The starting design is a 63-residue minibinder that lays two helices against PTS Fru IIA, a sugar phosphotransferase component from Lactobacillales.

Target sequence: MIANYLTAHQIQFCPSVATWQAAIQLAAQPLLQNQTINSQYIDAIIQNVYTNGNYFILLPEIAMAHARPENGSLKNGMSFLKLTQAVFFPHQTPVKIIFVIAGENNAAHLQLIEALADFFSNATLTDQLLSVSNKKDLLHLIEQF

Starting binder: NEALRRRLRELRKKYEIVLAVYNFFFKQDGGNPEEEEVRVLAGRLDELARQIREAEEAVRAAS

Co-folded model of the target and the binder:
Amino acid sequence: MIANYLTAHQIQFCPSVATWQAAIQLAAQPLLQNQTINSQYIDAIIQNVYTNGNYFILLPEIAMAHARPENGSLKNGMSFLKLTQAVFFPHQTPVKIIFVIAGENNAAHLQLIEALADFFSNATLTDQLLSVSNKKDLLHLIEQF
Amino acid sequence: NEALRRRLRELRKKYEIVLAVYNFFFKQDGGNPEEEEVRVLAGRLDELARQIREAEEAVRAAS
Repeated sequence: MIANYLTAHQIQFCPSVATWQAAIQLAAQPLLQNQTINSQYIDAIIQNVYTNGNYFILLPEIAMAHARPENGSLKNGMSFLKLTQAVFFPHQTPVKIIFVIAGENNAAHLQLIEALADFFSNATLTDQLLSVSNKKDLLHLIEQF
Repeated sequence: NEALRRRLRELRKKYEIVLAVYNFFFKQDGGNPEEEEVRVLAGRLDELARQIREAEEAVRAAS
């Protein structure tokens, strides 16, 4: 359940950001501040986009940002950033929602990916996620799941 | 019945997402099925495939 990984401190709403790199940095900031990740993990996510393209934009406007756990993921955690105005990833791909996923090892990494996959498997919940505009409504939505 | 069909759609969507992550790591690891991340994801995909087959049978039985 993604509710097990997302608390109020890992949830951010922001009007806009200038670049997709800034969006990843902002989305990851709560995990950096609570030592779930180090700065190498953020760099690895950004480098993966340059090297492999938009590999974690698996749903319209929703990114599931991740890198290999050995590249600076220290604990298990997840963060959420929603933008009012989309930011554009390479190839003019609009994104409004960025989850950052951090697993301390490969098994934990898979658990976090699966928690999001379970949520996204419900089209109604996914549509509601794209409509949420504040932290309280997001927490309410994920607790119902 | 609608509940059974909803379950099947949900399983198929989950499989699609997990498959996309698998394909990323498989390609990044040079197509080596023995890499741990690839093996763990492949095992999960096999489990989801079994659940999908079971859900498909349940839908057929209810129709």

The structures here are computed rather than measured, so read every effect on binding as a prediction.

The binder's first helix sets Ile17, Ala20 and Val21 against a hydrophobic patch, with Phe24 and Phe25 further along. Its second helix contributes Glu37, Val40 and Arg44. On the target, Arg68 meets both helices.

Q: What does F24N/Q28D do to the first helix?

A: The pair is predicted to weaken binding. Originally, Phe24 rests on the target's Asn52 and Tyr55, and Gln28 hydrogen-bonds to its Arg68. The variant cannot be placed reliably, so its contacts are unknown.

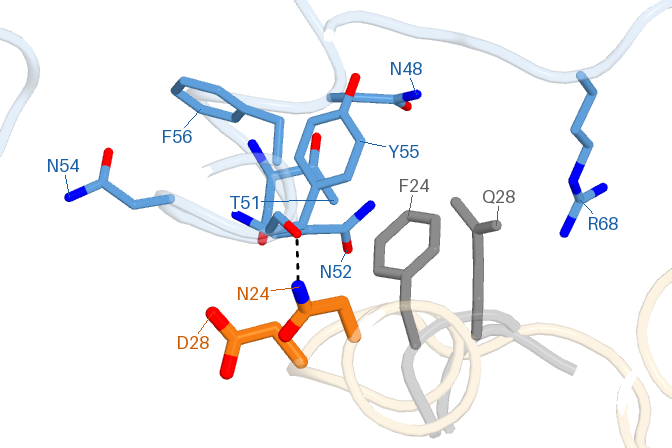
F24N/Q28D near target Asn52, Tyr55 and Arg68, with old side chains gray, new ones orange and target residues blue. The close-ups each come from a single predicted structure, whose polar contacts are dashed; some don't hold up in repeat predictions, and the text doesn't count them.

Q: What about F25Y, which adds a hydroxyl to a first-helix ring?

A: Predicted binding is about the same, and the start remains the running best. Phenylalanine touches target His66 and Arg68, while tyrosine keeps only Arg68, at little apparent cost.

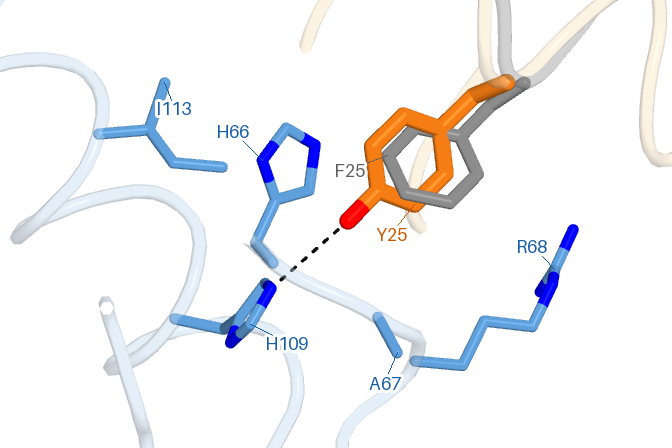
F25Y beside target His66 and Arg68.

Q: How does E37L fare on the second helix?

A: It outperforms the start by a wide margin in silico and is carried forward. Glu37 forms a salt bridge with target Arg68 but also sits near the target's negative Glu70. Leucine keeps the contact with target Asn106 and probably relieves that repulsion. Arg68 switches its bridge from binder Asp29 to Glu35 and gains a hydrogen bond with the Phe25 backbone.

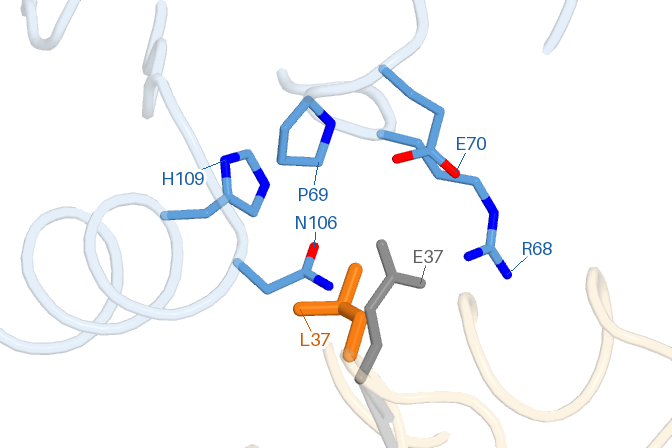
E37L among target Arg68, Glu70 and Asn106.

Q: And V40L, one turn along?

A: This step is predicted to strengthen binding, making E37L/V40L the running best. The longer side chain trades target Leu110 for Asn106, while binder Leu41 takes over Leu110 and binder Lys14 gains a salt bridge to target Glu114. Fuller coverage of the target helix may explain the gain.

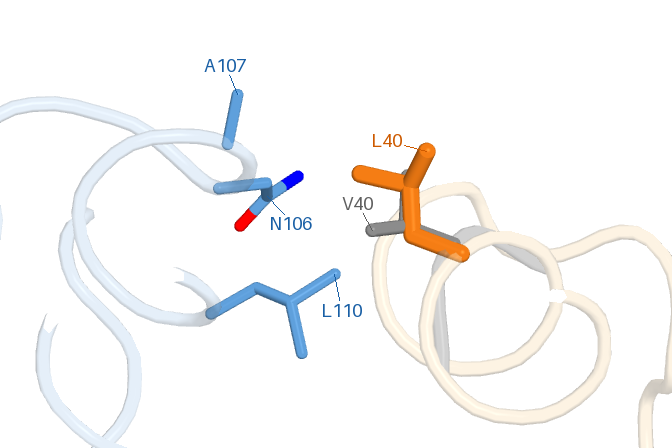
V40L with target Asn106 and Leu110.

Q: What happens with I17E/F25L on the first helix?

A: Expect a much weaker binder, for which no dependable pose emerges. Ile17 normally nestles against target Met64, Ala117 and Phe120, where burying a charge would likely be costly. However, the Phe25 ring against target His66, Ala67 and Arg68 disappears too, so the effects cannot be separated.

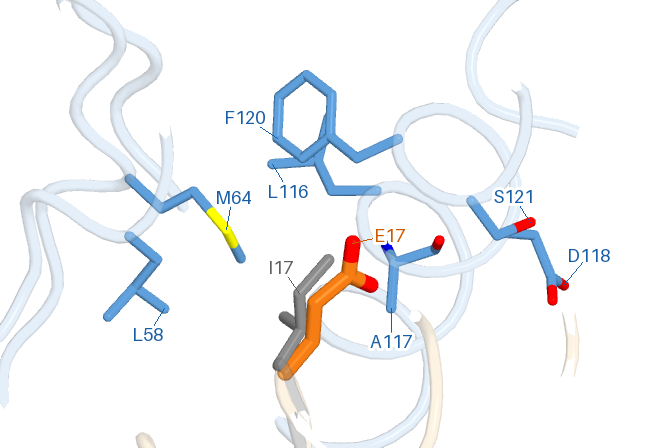
I17E laid onto the earlier design's pose, near target Met64, Ala117 and Phe120.

Q: How does E10S/F24M, on the same helix, compare?

A: It underperforms in silico. Ser10 hydrogen-bonds to target Ser121, which Glu10 leans on, and Met24 keeps the ring's target partners, Asn48, Asn52 and Tyr55. The cost may lie elsewhere, as binder Ile17, Ala20 and Leu41 each lose hydrophobic contact.

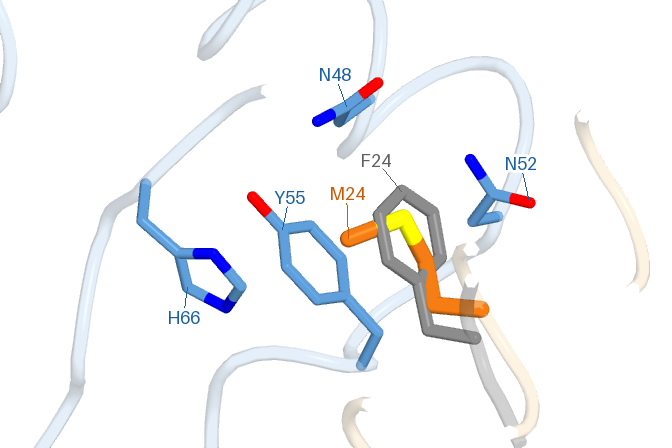
F24M against target Asn48, Asn52 and Tyr55.

Q: What does F25Y do with E37L/V40L in place?

A: Again, computed binding hardly moves, and Phe25 stays. Tyrosine adds hydrogen bonds to the target's His66, His109 and Ala67 backbone, but binder Ile17 leaves target Met64 and Ala20 leaves target Leu58. The gains and losses may cancel.

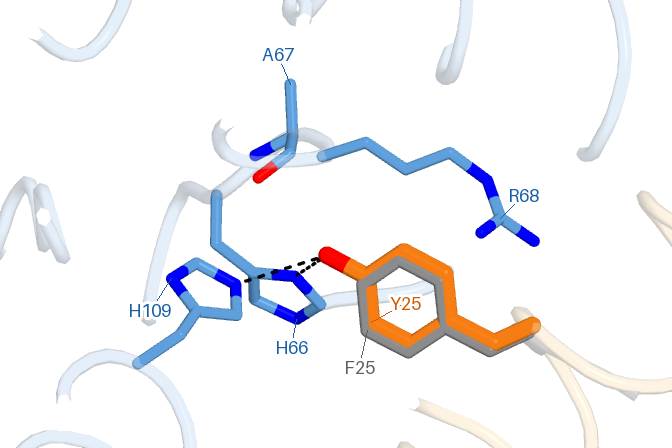
F25Y with target His66, Ala67 and His109.

Q: What about F24N alone?

A: This edit is predicted to weaken binding. Asparagine touches target Tyr55 and hydrogen-bonds to its backbone, but gives up Asn48 and Asn52. Binder Gln28 also loses its hydrogen bonds to target Asn48 and Arg68. A broad ring seems to suit this surface, polar as it is.

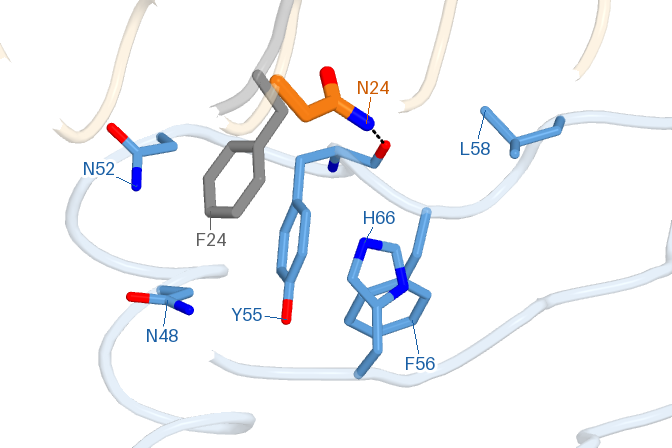
F24N near target Asn48, Asn52 and Tyr55.

Q: Where does the first-helix edit K14H land?

A: It comes out roughly level in silico, so Lys14 remains. Lysine forms salt bridges with target Glu114 and Asp118. Histidine hydrogen-bonds to the former and rests on the latter, suggesting that a full positive charge is optional here.

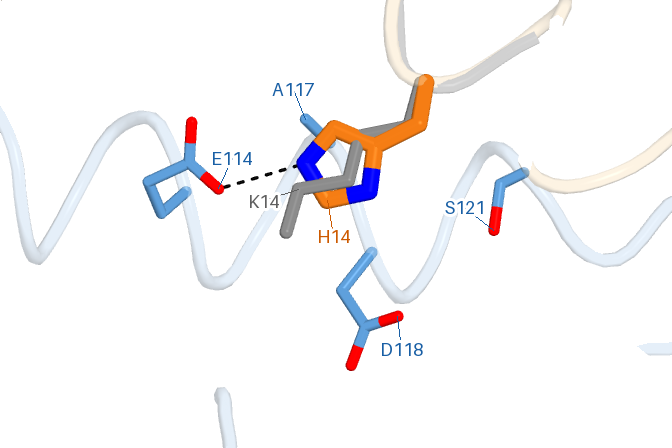
K14H facing target Glu114 and Asp118.

Q: What comes of L37H on the second helix?

A: The variant is expected to be a weaker binder. Histidine reaches beyond target Asn106 to Pro69 and His109, and hydrogen-bonds to Asn106. Yet binder Phe25 loses its backbone bond to target Arg68, and Lys14 its bridge to target Glu114. More local contacts need not improve the whole interface.

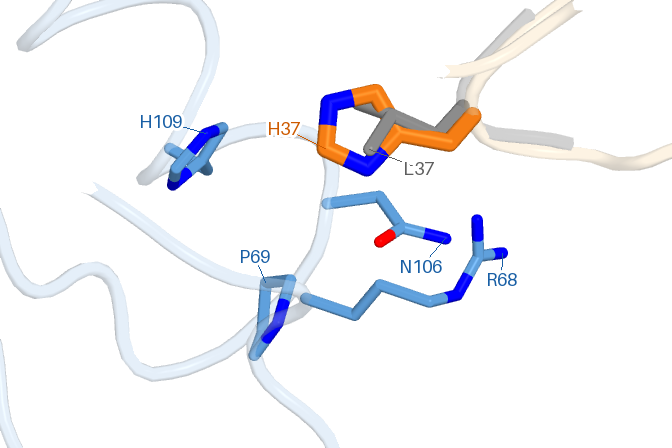
L37H among target Pro69, Asn106 and His109.

Q: And L37S/L40V, which shortens both side chains?

A: Predicted binding weakens sharply. Serine still touches target Asn106 and valine returns to target Leu110, while binder Lys14 and Phe25 both shed contacts. This fits a preference for leucine at both sites, though serine's own share is unknown.

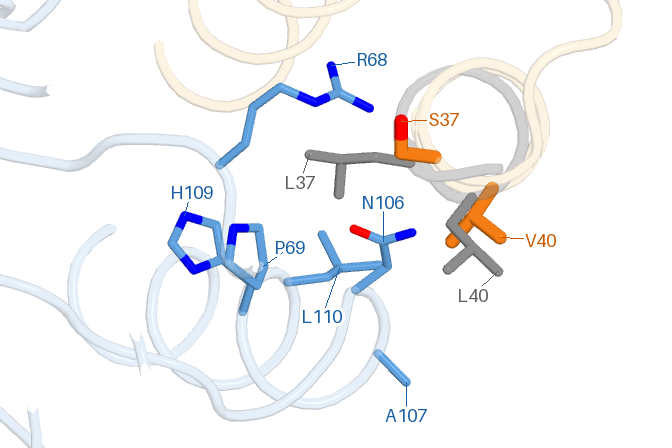
L37S/L40V beside target Asn106 and Leu110.

Q: What does R44N do further along that helix?

A: It underperforms badly in silico. Asparagine stays on target Leu110 but replaces arginine's salt bridge to target Glu114 with a hydrogen bond. Binder Lys14 loses its Glu114 bridge too, and Phe25 its backbone bond to target Arg68. These changes may not account for so large a drop.

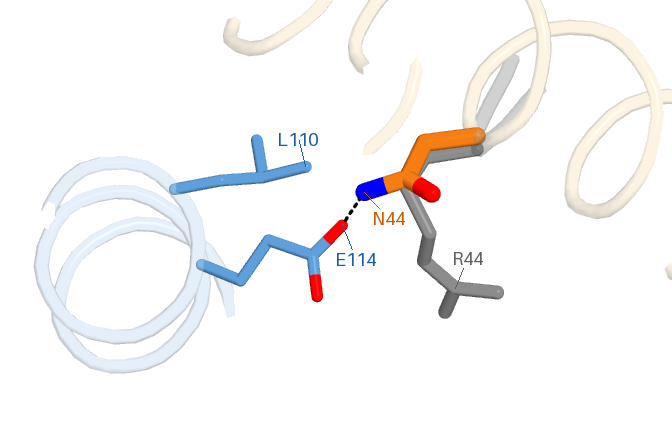
R44N with target Leu110 and Glu114.

Q: How about E36Y, at the start of the second helix?

A: Binding is predicted to weaken. Glu36 both touches and hydrogen-bonds to target Asn106, whereas tyrosine only touches it. The missing bond is a plausible cause.

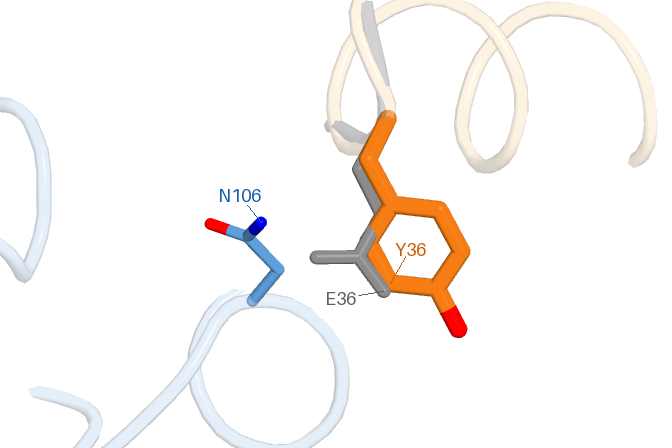
E36Y next to target Asn106.

Q: What if L40Y puts a ring on that helix?

A: A weaker binder is expected. Tyrosine keeps target Asn106 and adds Ala107, but the bridge from binder Lys14 to target Glu114 goes. With valine also trailing leucine, this site seems to favor an intermediate size.

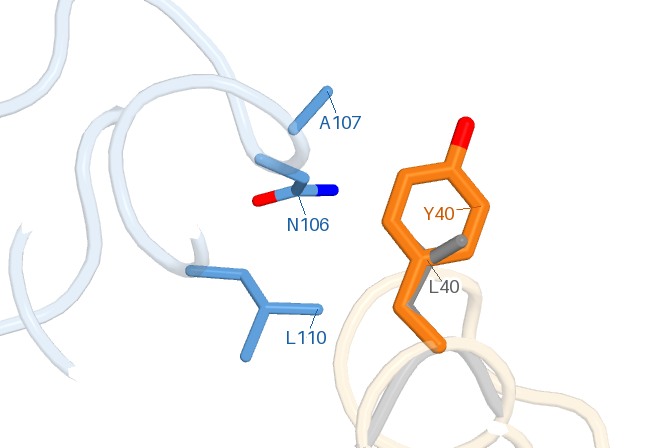
L40Y near target Asn106, Ala107 and Leu110.

Q: What follows when D29A/R44A removes a charge from each helix?

A: The pair outperforms the running best in silico, and both edits are kept. Asp29 by now only grazes target Arg68, and Ala29 has no lasting contact. Ala44 holds on to target Leu110 but gives up Glu114. Binder Gln28 now leans on Arg68 instead of hydrogen-bonding to it.

The contacts don't explain the gain, and neither edit is tested alone. The Glu114 bridges and Phe25 backbone bond vanish here as they do with R44N, so their loss seems insufficient to explain that step.

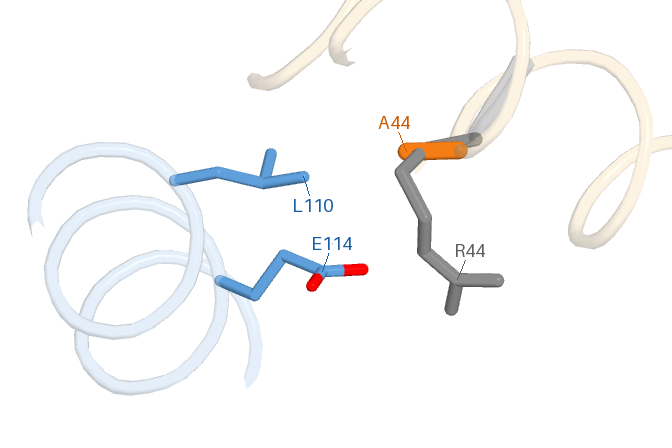
R44A facing target Leu110 and Glu114.

Q: Back on the first helix, what does K13S do?

A: Predicted binding is essentially unchanged, and Lys13 stays. Both side chains rest on target Ser121, a contact that apparently needs neither length nor charge.

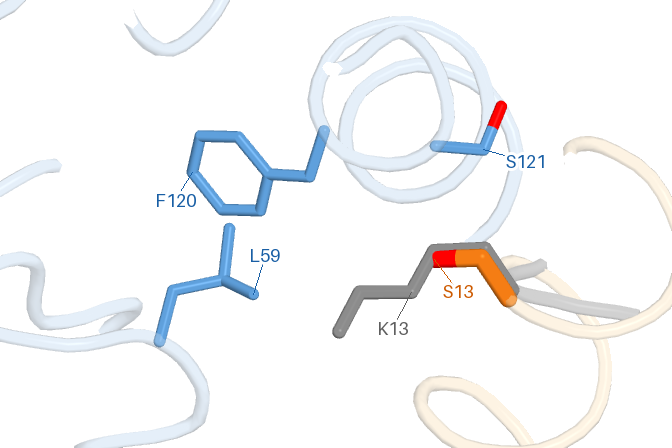
K13S near target Leu59, Phe120 and Ser121.

Q: And K13G/Q28R on that helix?

A: Together they are predicted to weaken binding greatly. Glycine all but loses target Ser121. Arg28 merely brushes target Asn48, Thr51 and Asn52, giving up glutamine's Asn48 hydrogen bond and Arg68 contact. Glycine may also loosen the helix, so either edit could be responsible.

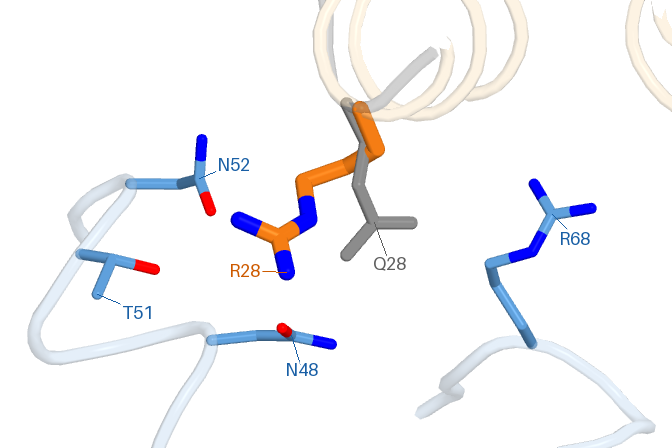
Q28R among target Asn48, Thr51, Asn52 and Arg68.

Q: How does V18K/L37Q, with one edit per helix, perform?

A: It underperforms heavily in silico. Val18 scarcely reaches target Ala117, whereas Lys18 forms a salt bridge with target Glu114. Gln37 keeps target Asn106, but binder Phe25 slips off target Ala67. The result fits the other polar residues tried at position 37, although Lys18 may contribute.

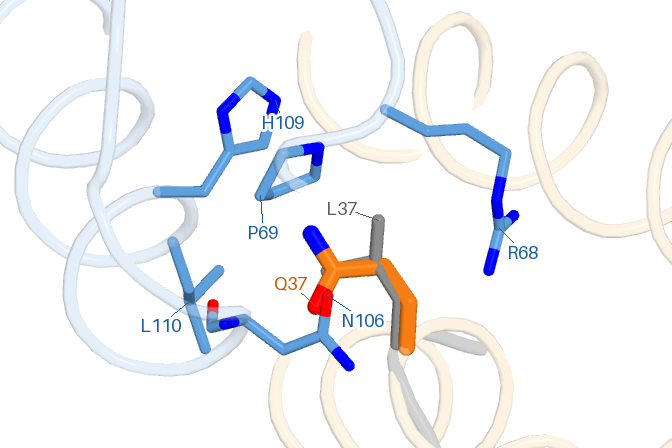
L37Q beside target Arg68, Pro69 and Asn106.

The best design overall is D29A/E37L/V40L/R44A, which has a confidently modeled interface and is expected to be a much stronger binder than the start.

Final binder: NEALRRRLRELRKKYEIVLAVYNFFFKQAGGNPEEELVRLLAGALDELARQIREAEEAVRAAS

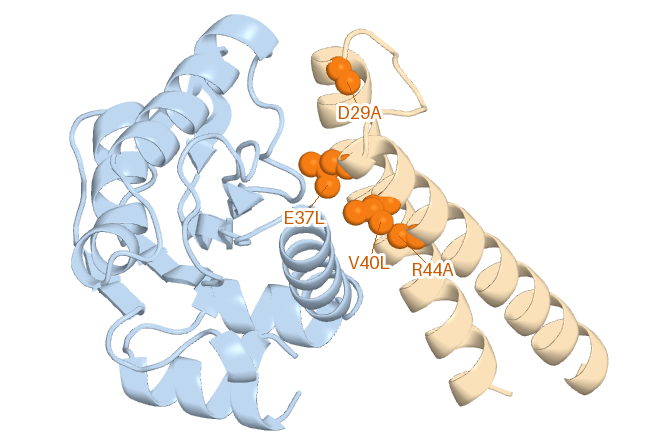
The final complex, with the target pale blue, the binder pale orange and side chains that differ from the start as orange spheres.

For this target, the predictions favor a nonpolar stripe on the binder's first helix: Ile17 against target Met64, Ala117 and Phe120, Ala20 against Leu58, and Val21 against Ile113. Beyond it they favor aromatic rings, with phenylalanine at 24 by target Tyr55 and either phenylalanine or tyrosine at 25 by target Arg68.

On the second helix, the clearest preferences are leucines at 37 and 40 and a hydrogen-bonding Glu36, all gathered around target Asn106, with Leu41 covering target Leu110. Binder Gln28 and Glu35 supply polar links to target Asn48 and Arg68. Alanines at 29 and 44 are favored as a pair, while Ser13 and His14 are tolerated.

The predictions discourage acidic or polar residues at binder position 37, valine or tyrosine at 40, and asparagine at 24 or 44. Charge at 17, glycine at 13 and arginine at 28 are suspect, though seen only in paired edits. Overall, they favor well-fitted nonpolar side chains over simply adding hydrogen bonds and salt bridges.